# Trying changes in a minibinder against an EthD domain-containing protein

The target is a bacterial EthD domain-containing protein.

Target sequence: MGNTMGNTMRNTVRNTMGIKLFAFVRRAPGMSPADFHEYWRAEHAGHIAGTPELRRHVRRYELNHRLDEDYAREPHSAEMTSGDFDGVAVLWFDSVAAMDAFNAEPGFAEWRAQDAPKFRAPQVASVLTDDASVIVDTPRRDEGQAKLVCILRRNAALDLETFHSHWLQNHGGLFQDIPELRDPLWGYHQNHGIGGPDAGYDGVTEQWFEDLPRWIESLGVPAHRTTVEPDVAYLLDPTSLRFVMAGQPTVVIDG

Starting binder sequence: RRYPMRNGEEWTKEEVLEDYIENGPSLDFSRILISFDFTEEEKELIREANRRYLERLEEEEER

Predicted starting complex, target first:
Amino acid sequence: MGNTMGNTMRNTVRNTMGIKLFAFVRRAPGMSPADFHEYWRAEHAGHIAGTPELRRHVRRYELNHRLDEDYAREPHSAEMTSGDFDGVAVLWFDSVAAMDAFNAEPGFAEWRAQDAPKFRAPQVASVLTDDASVIVDTPRRDEGQAKLVCILRRNAALDLETFHSHWLQNHGGLFQDIPELRDPLWGYHQNHGIGGPDAGYDGVTEQWFEDLPRWIESLGVPAHRTTVEPDVAYLLDPTSLRFVMAGQPTVVIDG
Amino acid sequence: RRYPMRNGEEWTKEEVLEDYIENGPSLDFSRILISFDFTEEEKELIREANRRYLERLEEEEER
Repeated sequence: MGNTMGNTMRNTVRNTMGIKLFAFVRRAPGMSPADFHEYWRAEHAGHIAGTPELRRHVRRYELNHRLDEDYAREPHSAEMTSGDFDGVAVLWFDSVAAMDAFNAEPGFAEWRAQDAPKFRAPQVASVLTDDASVIVDTPRRDEGQAKLVCILRRNAALDLETFHSHWLQNHGGLFQDIPELRDPLWGYHQNHGIGGPDAGYDGVTEQWFEDLPRWIESLGVPAHRTTVEPDVAYLLDPTSLRFVMAGQPTVVIDG
Repeated sequence: RRYPMRNGEEWTKEEVLEDYIENGPSLDFSRILISFDFTEEEKELIREANRRYLERLEEEEER
């Protein structure tokens, strides 16, 4: 296998094998974070994994739980995106048809309507994406203590083709080419949205770090201000970003 | 409510919004993106400020 394009870790072609559904959720009113995370894992996700008719459609199912350390920061940032969401569910399907079949299983919609209010707020931020495009990969990705999961919308001035190309090649390239942006990352995946102009979101960033303090430090390096922030201004709706700082995921289905 | 900025400075949502509107993306732009829950009206002001910032960058590049 010869040298890849650009002789770098750069991913210049979107990964279109399979699809992912990201769902950003908040705990139900009055529910503690601990009770939410236990119910979400054991009862909600456990039901799906324990029901063959549902599970058969899902290639992989992960729960990303907001870190206790991030909750502890809340007095300073109670209205931040992390304060809004408690976790991110990620489901992999072989195709849109497989996802549609999953959602159409007899009794599932009724069960979901009864189960959801027990643990989560009704408003869910979600997006359907291609499988991950890998921007930075390291052997230690899955050993990290902190993972950023950030949902985003493109700048309304950009068409979808321009957005996807720039995000992958130019924005991703910053984190491949500039050492102080690259070196803190234990992993960086771009999940490119496959919705049309009416979709609420255009993608999800996943970035892995050694821990929460290293993520915070990474935002403060000079290149972040001088390269990333101007590029974000071009690429994204600056008002759309929401995120969860999570630990390593619970793997509910590993197909 | 106040957000702790780098180097110990703390700003209210109103102060951050005013700075962003006047100057566009700045030293702590990423913190504006993730720190506050802006109203729809405030979001539109931010988007307009962002458009102006990008126009200034394009003009500077053409020199």

Every structure and binding outcome here comes from computational prediction, and none has been measured.

## Trial 1: F29Y/N50Y/L54M

Following F29Y/N50Y/L54M, the complex shows greatly impaired predicted binding. In the starting binder, N50 hydrogen-bonds to the backbone of target A233, L54 rests on target A233 and Y234, and F29 grazes target E229, V232 and P238. The variant cannot be placed reliably on the target, and no single change can be blamed.

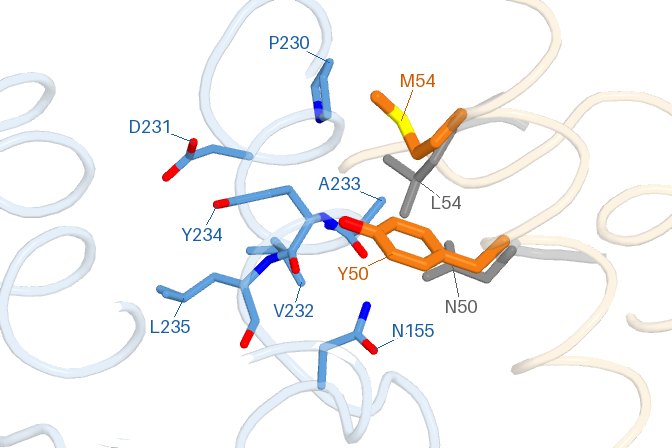
N50Y/L54M overlaid on the earlier pose near target A233 and Y234, with old side chains gray, new ones orange and target residues blue. Each close-up shows one of several predicted models, with close polar atoms joined by dashes; the discussion ignores those that don't recur across predictions.

## Trial 2: N50L

N50L probably leaves the binder holding the target far less tightly, as modelled. Besides its hydrogen bond, binder N50 fits against target A233 and P238. Leucine is similar in size but has no amide, and no dependable pose remains, suggesting that the bond to the target's backbone anchors this helix.

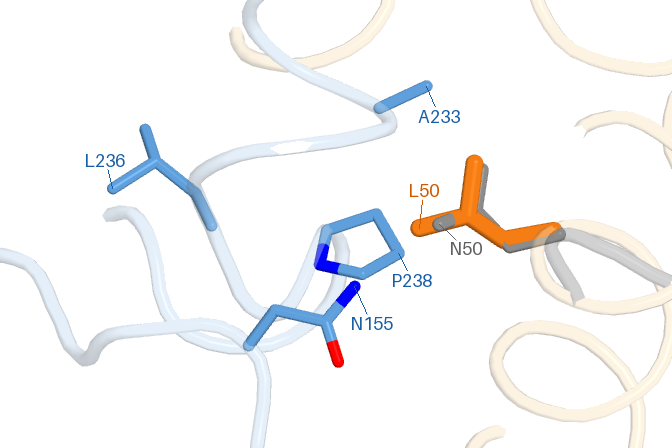
N50L overlaid on the earlier pose beside target A233 and P238.

## Trial 3: R1D/I46L/N50T

With R1D/I46L/N50T in place, the binder is expected to bind much worse. Binder R1 has no stable contact, while I46 lies against target P238 and T239. The variant's placement is uncertain. Threonine is polar but may be too short to reproduce the N50 hydrogen bond, although the other changes could also contribute.

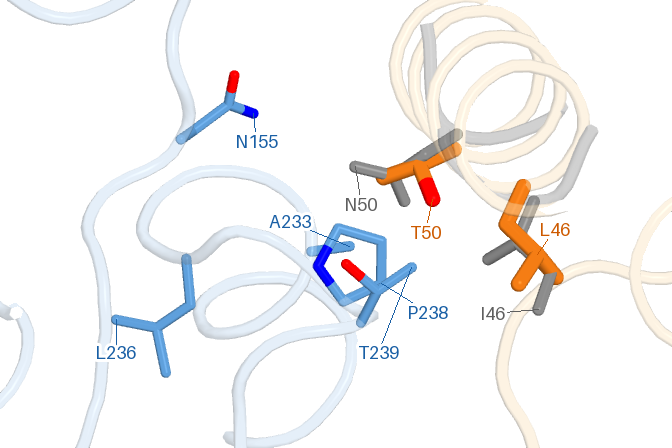
I46L/N50T with target A233, P238 and T239.

## Trial 4: Y3H/F29W/D37Q

Following Y3H/F29W/D37Q, predicted binding is impaired. The larger ring of binder W29 settles on target P238, but H3 loses the tyrosine's faint touch on target M80, and position 37 stays unengaged. The binder also shifts, so one closer contact need not mean a better overall fit.

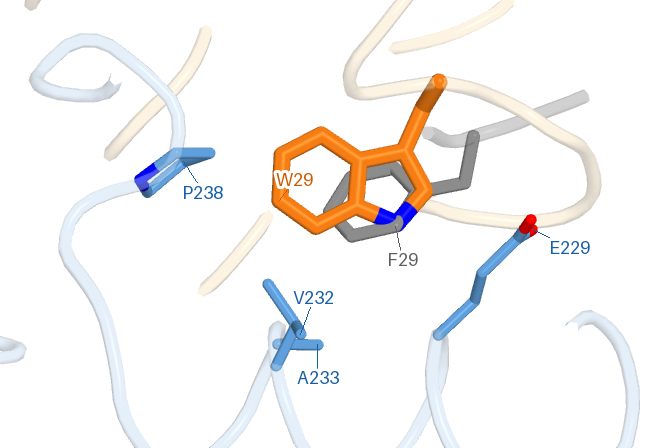
F29W with target E229, V232 and P238.

## Trial 5: Y20I/P25D/S30K

Y20I/P25D/S30K is predicted to leave the binder bound far less tightly. Beforehand, binder Y20 and P25 only brush target P238 and A233, respectively, and S30 has no lasting partner. The variant has no reliable pose, and these sparse contacts do not explain so large a loss.

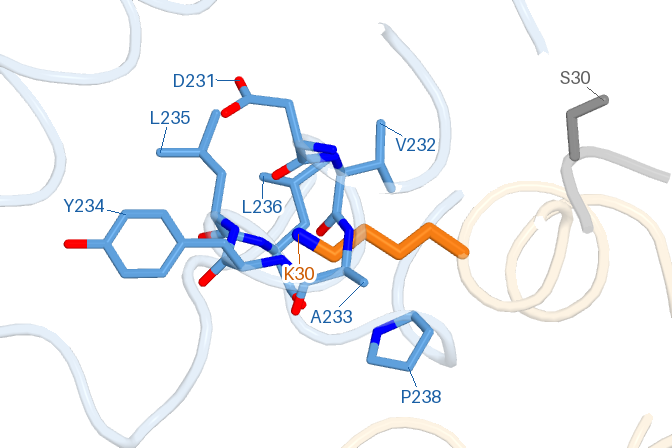
S30K overlaid on the earlier pose near target V232, A233 and P238.

## Trial 6: S26Y/K43Q/L54I

With S26Y/K43Q/L54I in place, the binder is expected to bind much worse. Binder S26 originally skims target E229, K43 leans on target T239, and L54 covers target A233 and Y234. No clear pose emerges afterward. Isoleucine branches closer to the backbone than leucine and may fit poorly, but its effect is not isolated.

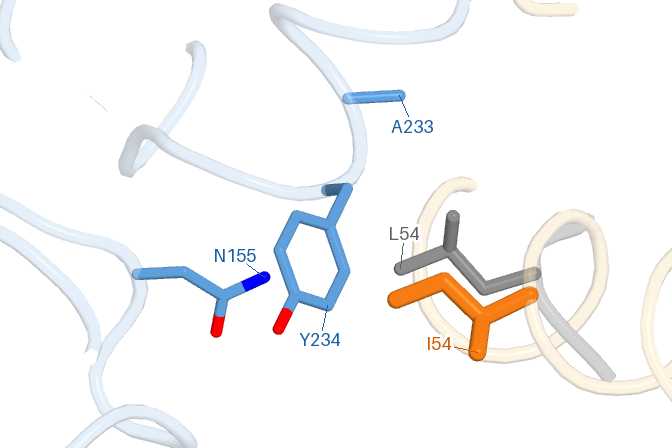
L54I overlaid on the earlier pose beside target A233 and Y234.

## Trial 7: F36W/I46V/L54F

Following F36W/I46V/L54F, computed binding falls sharply. Binder F36 has no steady contact to lose, but valine shortens the side chain facing target P238 and T239, and phenylalanine adds bulk against target A233 and Y234. Either could disturb the fit; without a trustworthy pose, the cause stays open.

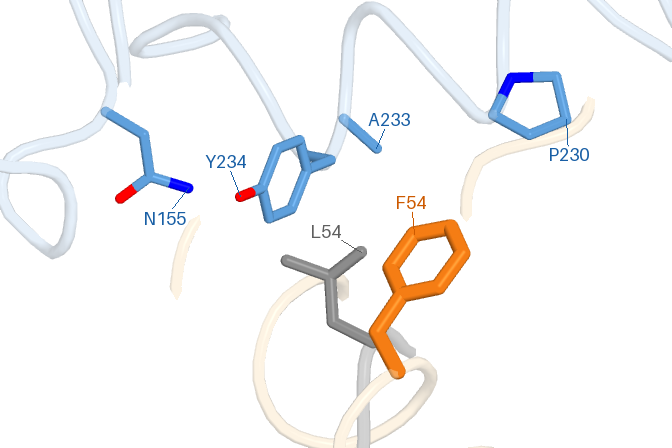
L54F overlaid on the earlier pose near target P230, A233 and Y234.

## Trial 8: Y53H

Y53H probably leaves the binder far more weakly bound, according to the prediction. Binder Y53 lies against target A233, whereas the histidine variant finds no convincing placement. A smaller, more polar ring may cover the alanine's methyl group less well.

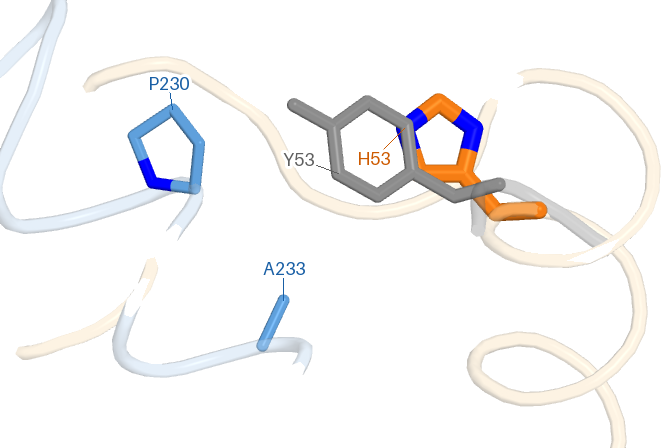
Y53H with target P230 and A233.

## Trial 9: R6N/Y20F/R47Y

With R6N/Y20F/R47Y in place, the binder is predicted to bind much worse. Binder R6 and Y20 touch the target only lightly, but R47 forms a salt bridge with target D237 and a hydrogen bond with target T239. The variant's pose is unresolved. Losing the salt bridge plausibly costs more than is gained by removing a positive charge near target R153, though R47Y is not tested alone.

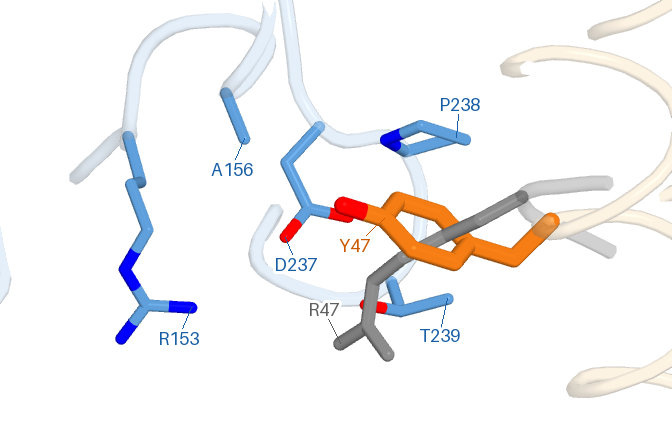
R47Y with target R153, D237 and T239.

## Trial 10: R1I/F29H/N50F

Following R1I/F29H/N50F, the complex shows severely impaired predicted binding. Binder R1 and F29 offer little contact to begin with, while phenylalanine at position 50 cannot hydrogen-bond to target A233. As with every N50 replacement so far, no reliable pose results, consistent with a need for the amide.

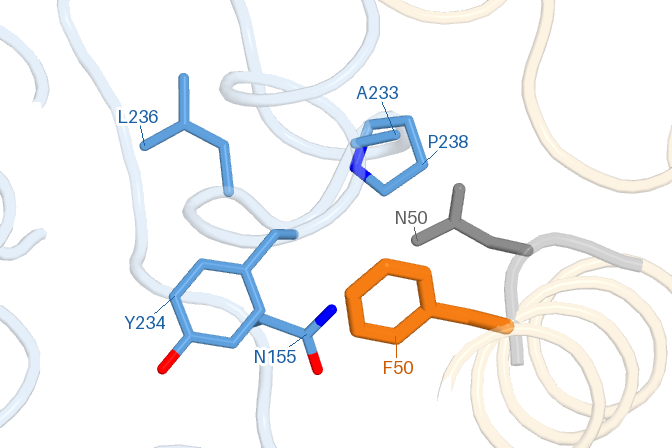
N50F with target A233, Y234 and P238.

## Trial 11: L54Y

L54Y is expected to leave the binder attached far less tightly. Binder L54 nestles against target A233 and Y234, and this change alone makes the placement uncertain. The site may prefer leucine's shape, which would also fit the losses in variants carrying methionine, isoleucine or phenylalanine there.

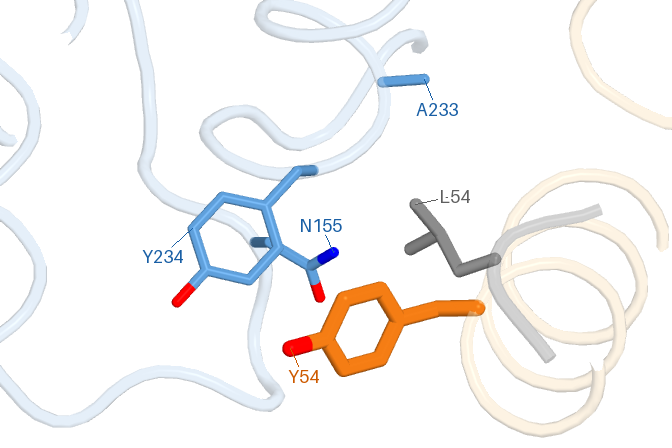
L54Y with target N155, A233 and Y234.

## Trial 12: S35Q

With S35Q in place, the binder is predicted to bind about the same. A glancing contact with target E79 and M80 becomes an equally faint one with target T81, so little appears to be gained or lost. The starting binder remains the best design so far.

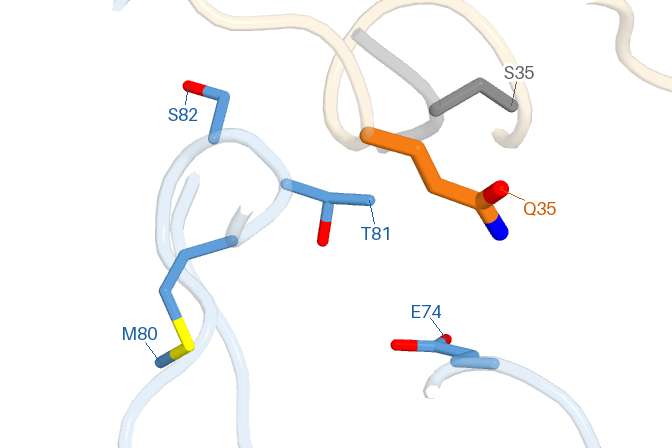
S35Q with target M80 and T81.

## Trial 13: F36D

Following F36D, the complex shows improved predicted binding. In this binder loop, phenylalanine has no steady partner, whereas aspartate forms a salt bridge with target R26. The pose shifts, and binder L27 gains contact with target H224. Trading an unengaged hydrophobic ring for a complementary charge likely explains the gain. F36D is carried forward.

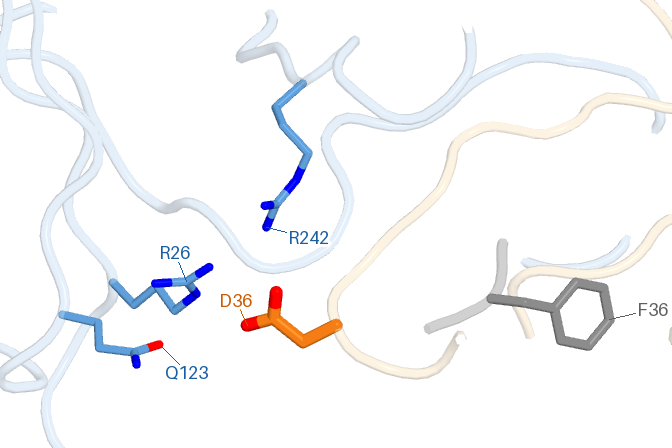
F36D near target R26, Q123 and R242, with the old binder overlaid on the new pose.

## Trial 14: L27E/D28E/I34N

L27E/D28E/I34N is predicted to leave the binder bound far less tightly than the best design so far. In that design, binder L27 contacts target M80 and H224, D28 meets target L219, and I34 meets target T239. The variant has no dependable pose, perhaps because two hydrophobic side chains turn polar with nothing to compensate. It is set aside.

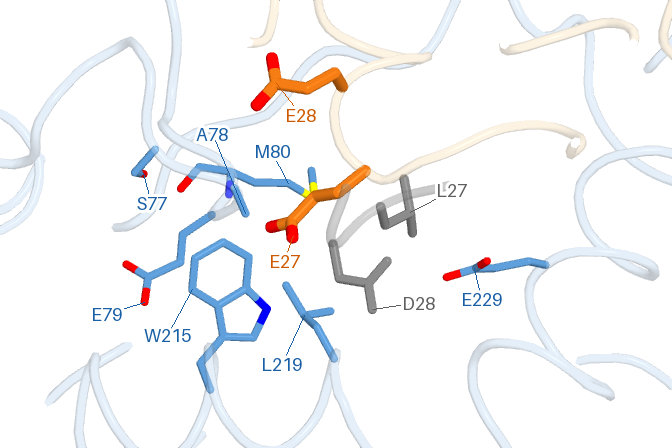
L27E/D28E overlaid on the earlier pose near target M80 and L219.

## Trial 15: E10Y/K43T/I46V

With E10Y/K43T/I46V in place, the binder is expected to bind worse. Binder Y10 gains contact with target H76, and the shorter T43 and V46 keep their partners. However, the pose shifts: binder Y20 leaves target P238, R47 loses its packing against target D237, and R6 approaches the like-charged target R225. These indirect costs may outweigh the new contact, and the changes are dropped.

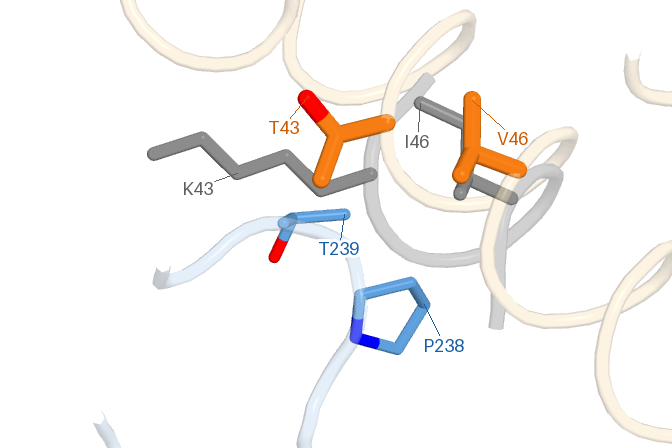
K43T/I46V with target P238 and T239.

## Trial 16: K13L/L27E/S35M

Following K13L/L27E/S35M, predicted binding improves over the best design so far. None of the new side chains touches the target consistently, so position 27 gives up target M80 and H224. As the pose shifts, binder Y20 and P25 also lose their hold on target P238 and A233. The contacts do not explain this gain. All three changes are kept alongside F36D.

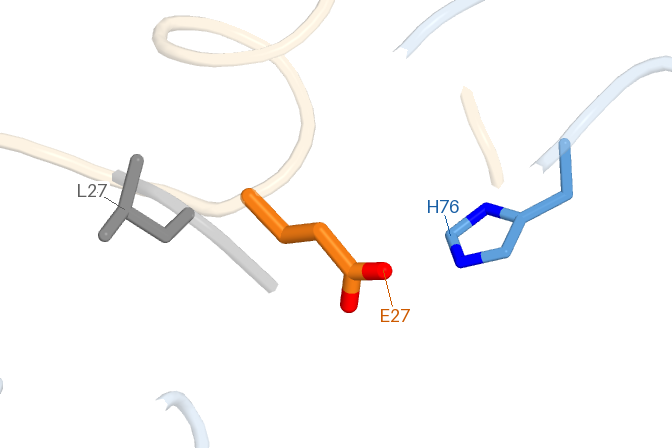
L27E with target H76, showing the old binder overlaid on the new pose.

## Trial 17: D28E/S30L/I34N

D28E/S30L/I34N probably leaves the binder holding the target more tightly, as modelled. Binder L30 lies against target M80 and L241, where serine had no stable contact. N34 meets target F243 as isoleucine did, and position 28 stays unengaged. Binder Y20 regains target P238 and P25 settles on target V232 and A233, while L33 leaves target P238.

All three changes are kept, so the binder now includes the whole set that fared badly in trial 14. The hydrophobic contact from L30 may compensate, but K13L and S35M also distinguish the two variants.

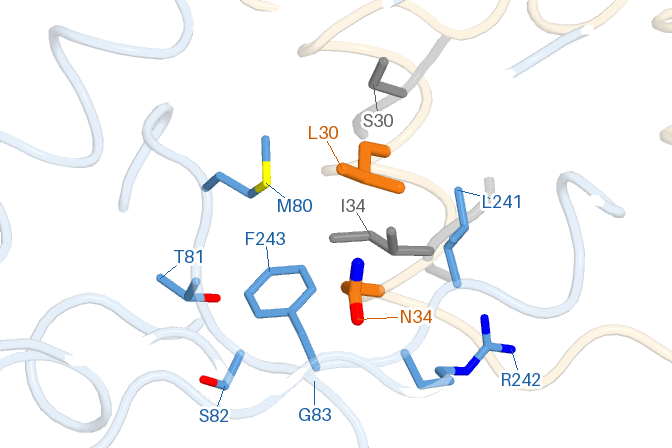
S30L/I34N with target M80, L241 and F243.

## The resulting design

The best design overall carries K13L/L27E/D28E/S30L/I34N/S35M/F36D. It is predicted to bind far better than the starting binder, with a confidently modelled interface.

Final binder sequence: RRYPMRNGEEWTLEEVLEDYIENGPSEEFLRILNMDDFTEEEKELIREANRRYLERLEEEEER

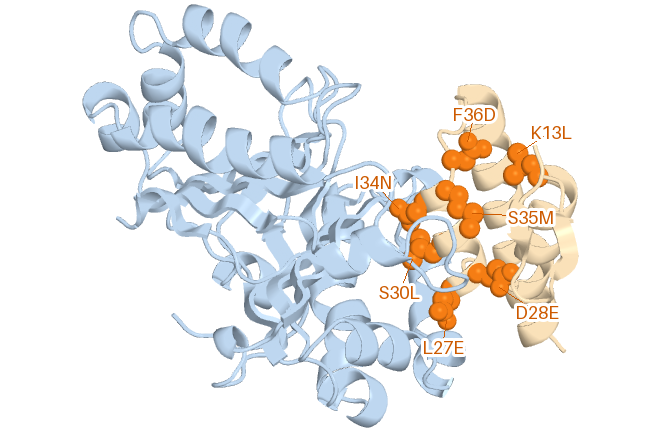
The whole final complex, with the target pale blue, the binder pale orange and side chains that differ from the start as orange spheres.

## What this target wants from a binder

The predictions favor preserving the binder's third helix against the target stretch from A233 to T239. Single changes give the clearest support for an amide at binder position 50 to bond with the target's backbone, a tyrosine ring at 53 and leucine's shape at 54. Combined changes also suggest keeping binder R47 for its salt bridge to target D237, and K43 and I46 for their fit around target T239.

The favored changes lie outside that helix. They include a negative charge at binder position 36, which pairs with target R26 when introduced, although that bridge is not among the final contacts. With less certainty, they include a hydrophobic side chain at 30 facing target M80 and L241. Nearby, binder L33 and N34 extend the interface along target L241 to F243, while Y20 and P25 cover target P238 and A233.

The predictions argue against removing the amide at binder position 50, swapping the ring at 53 for histidine, or reshaping 54. Polar side chains at 27 and 34 depend on context and are best judged together with their neighbours and the pose that results.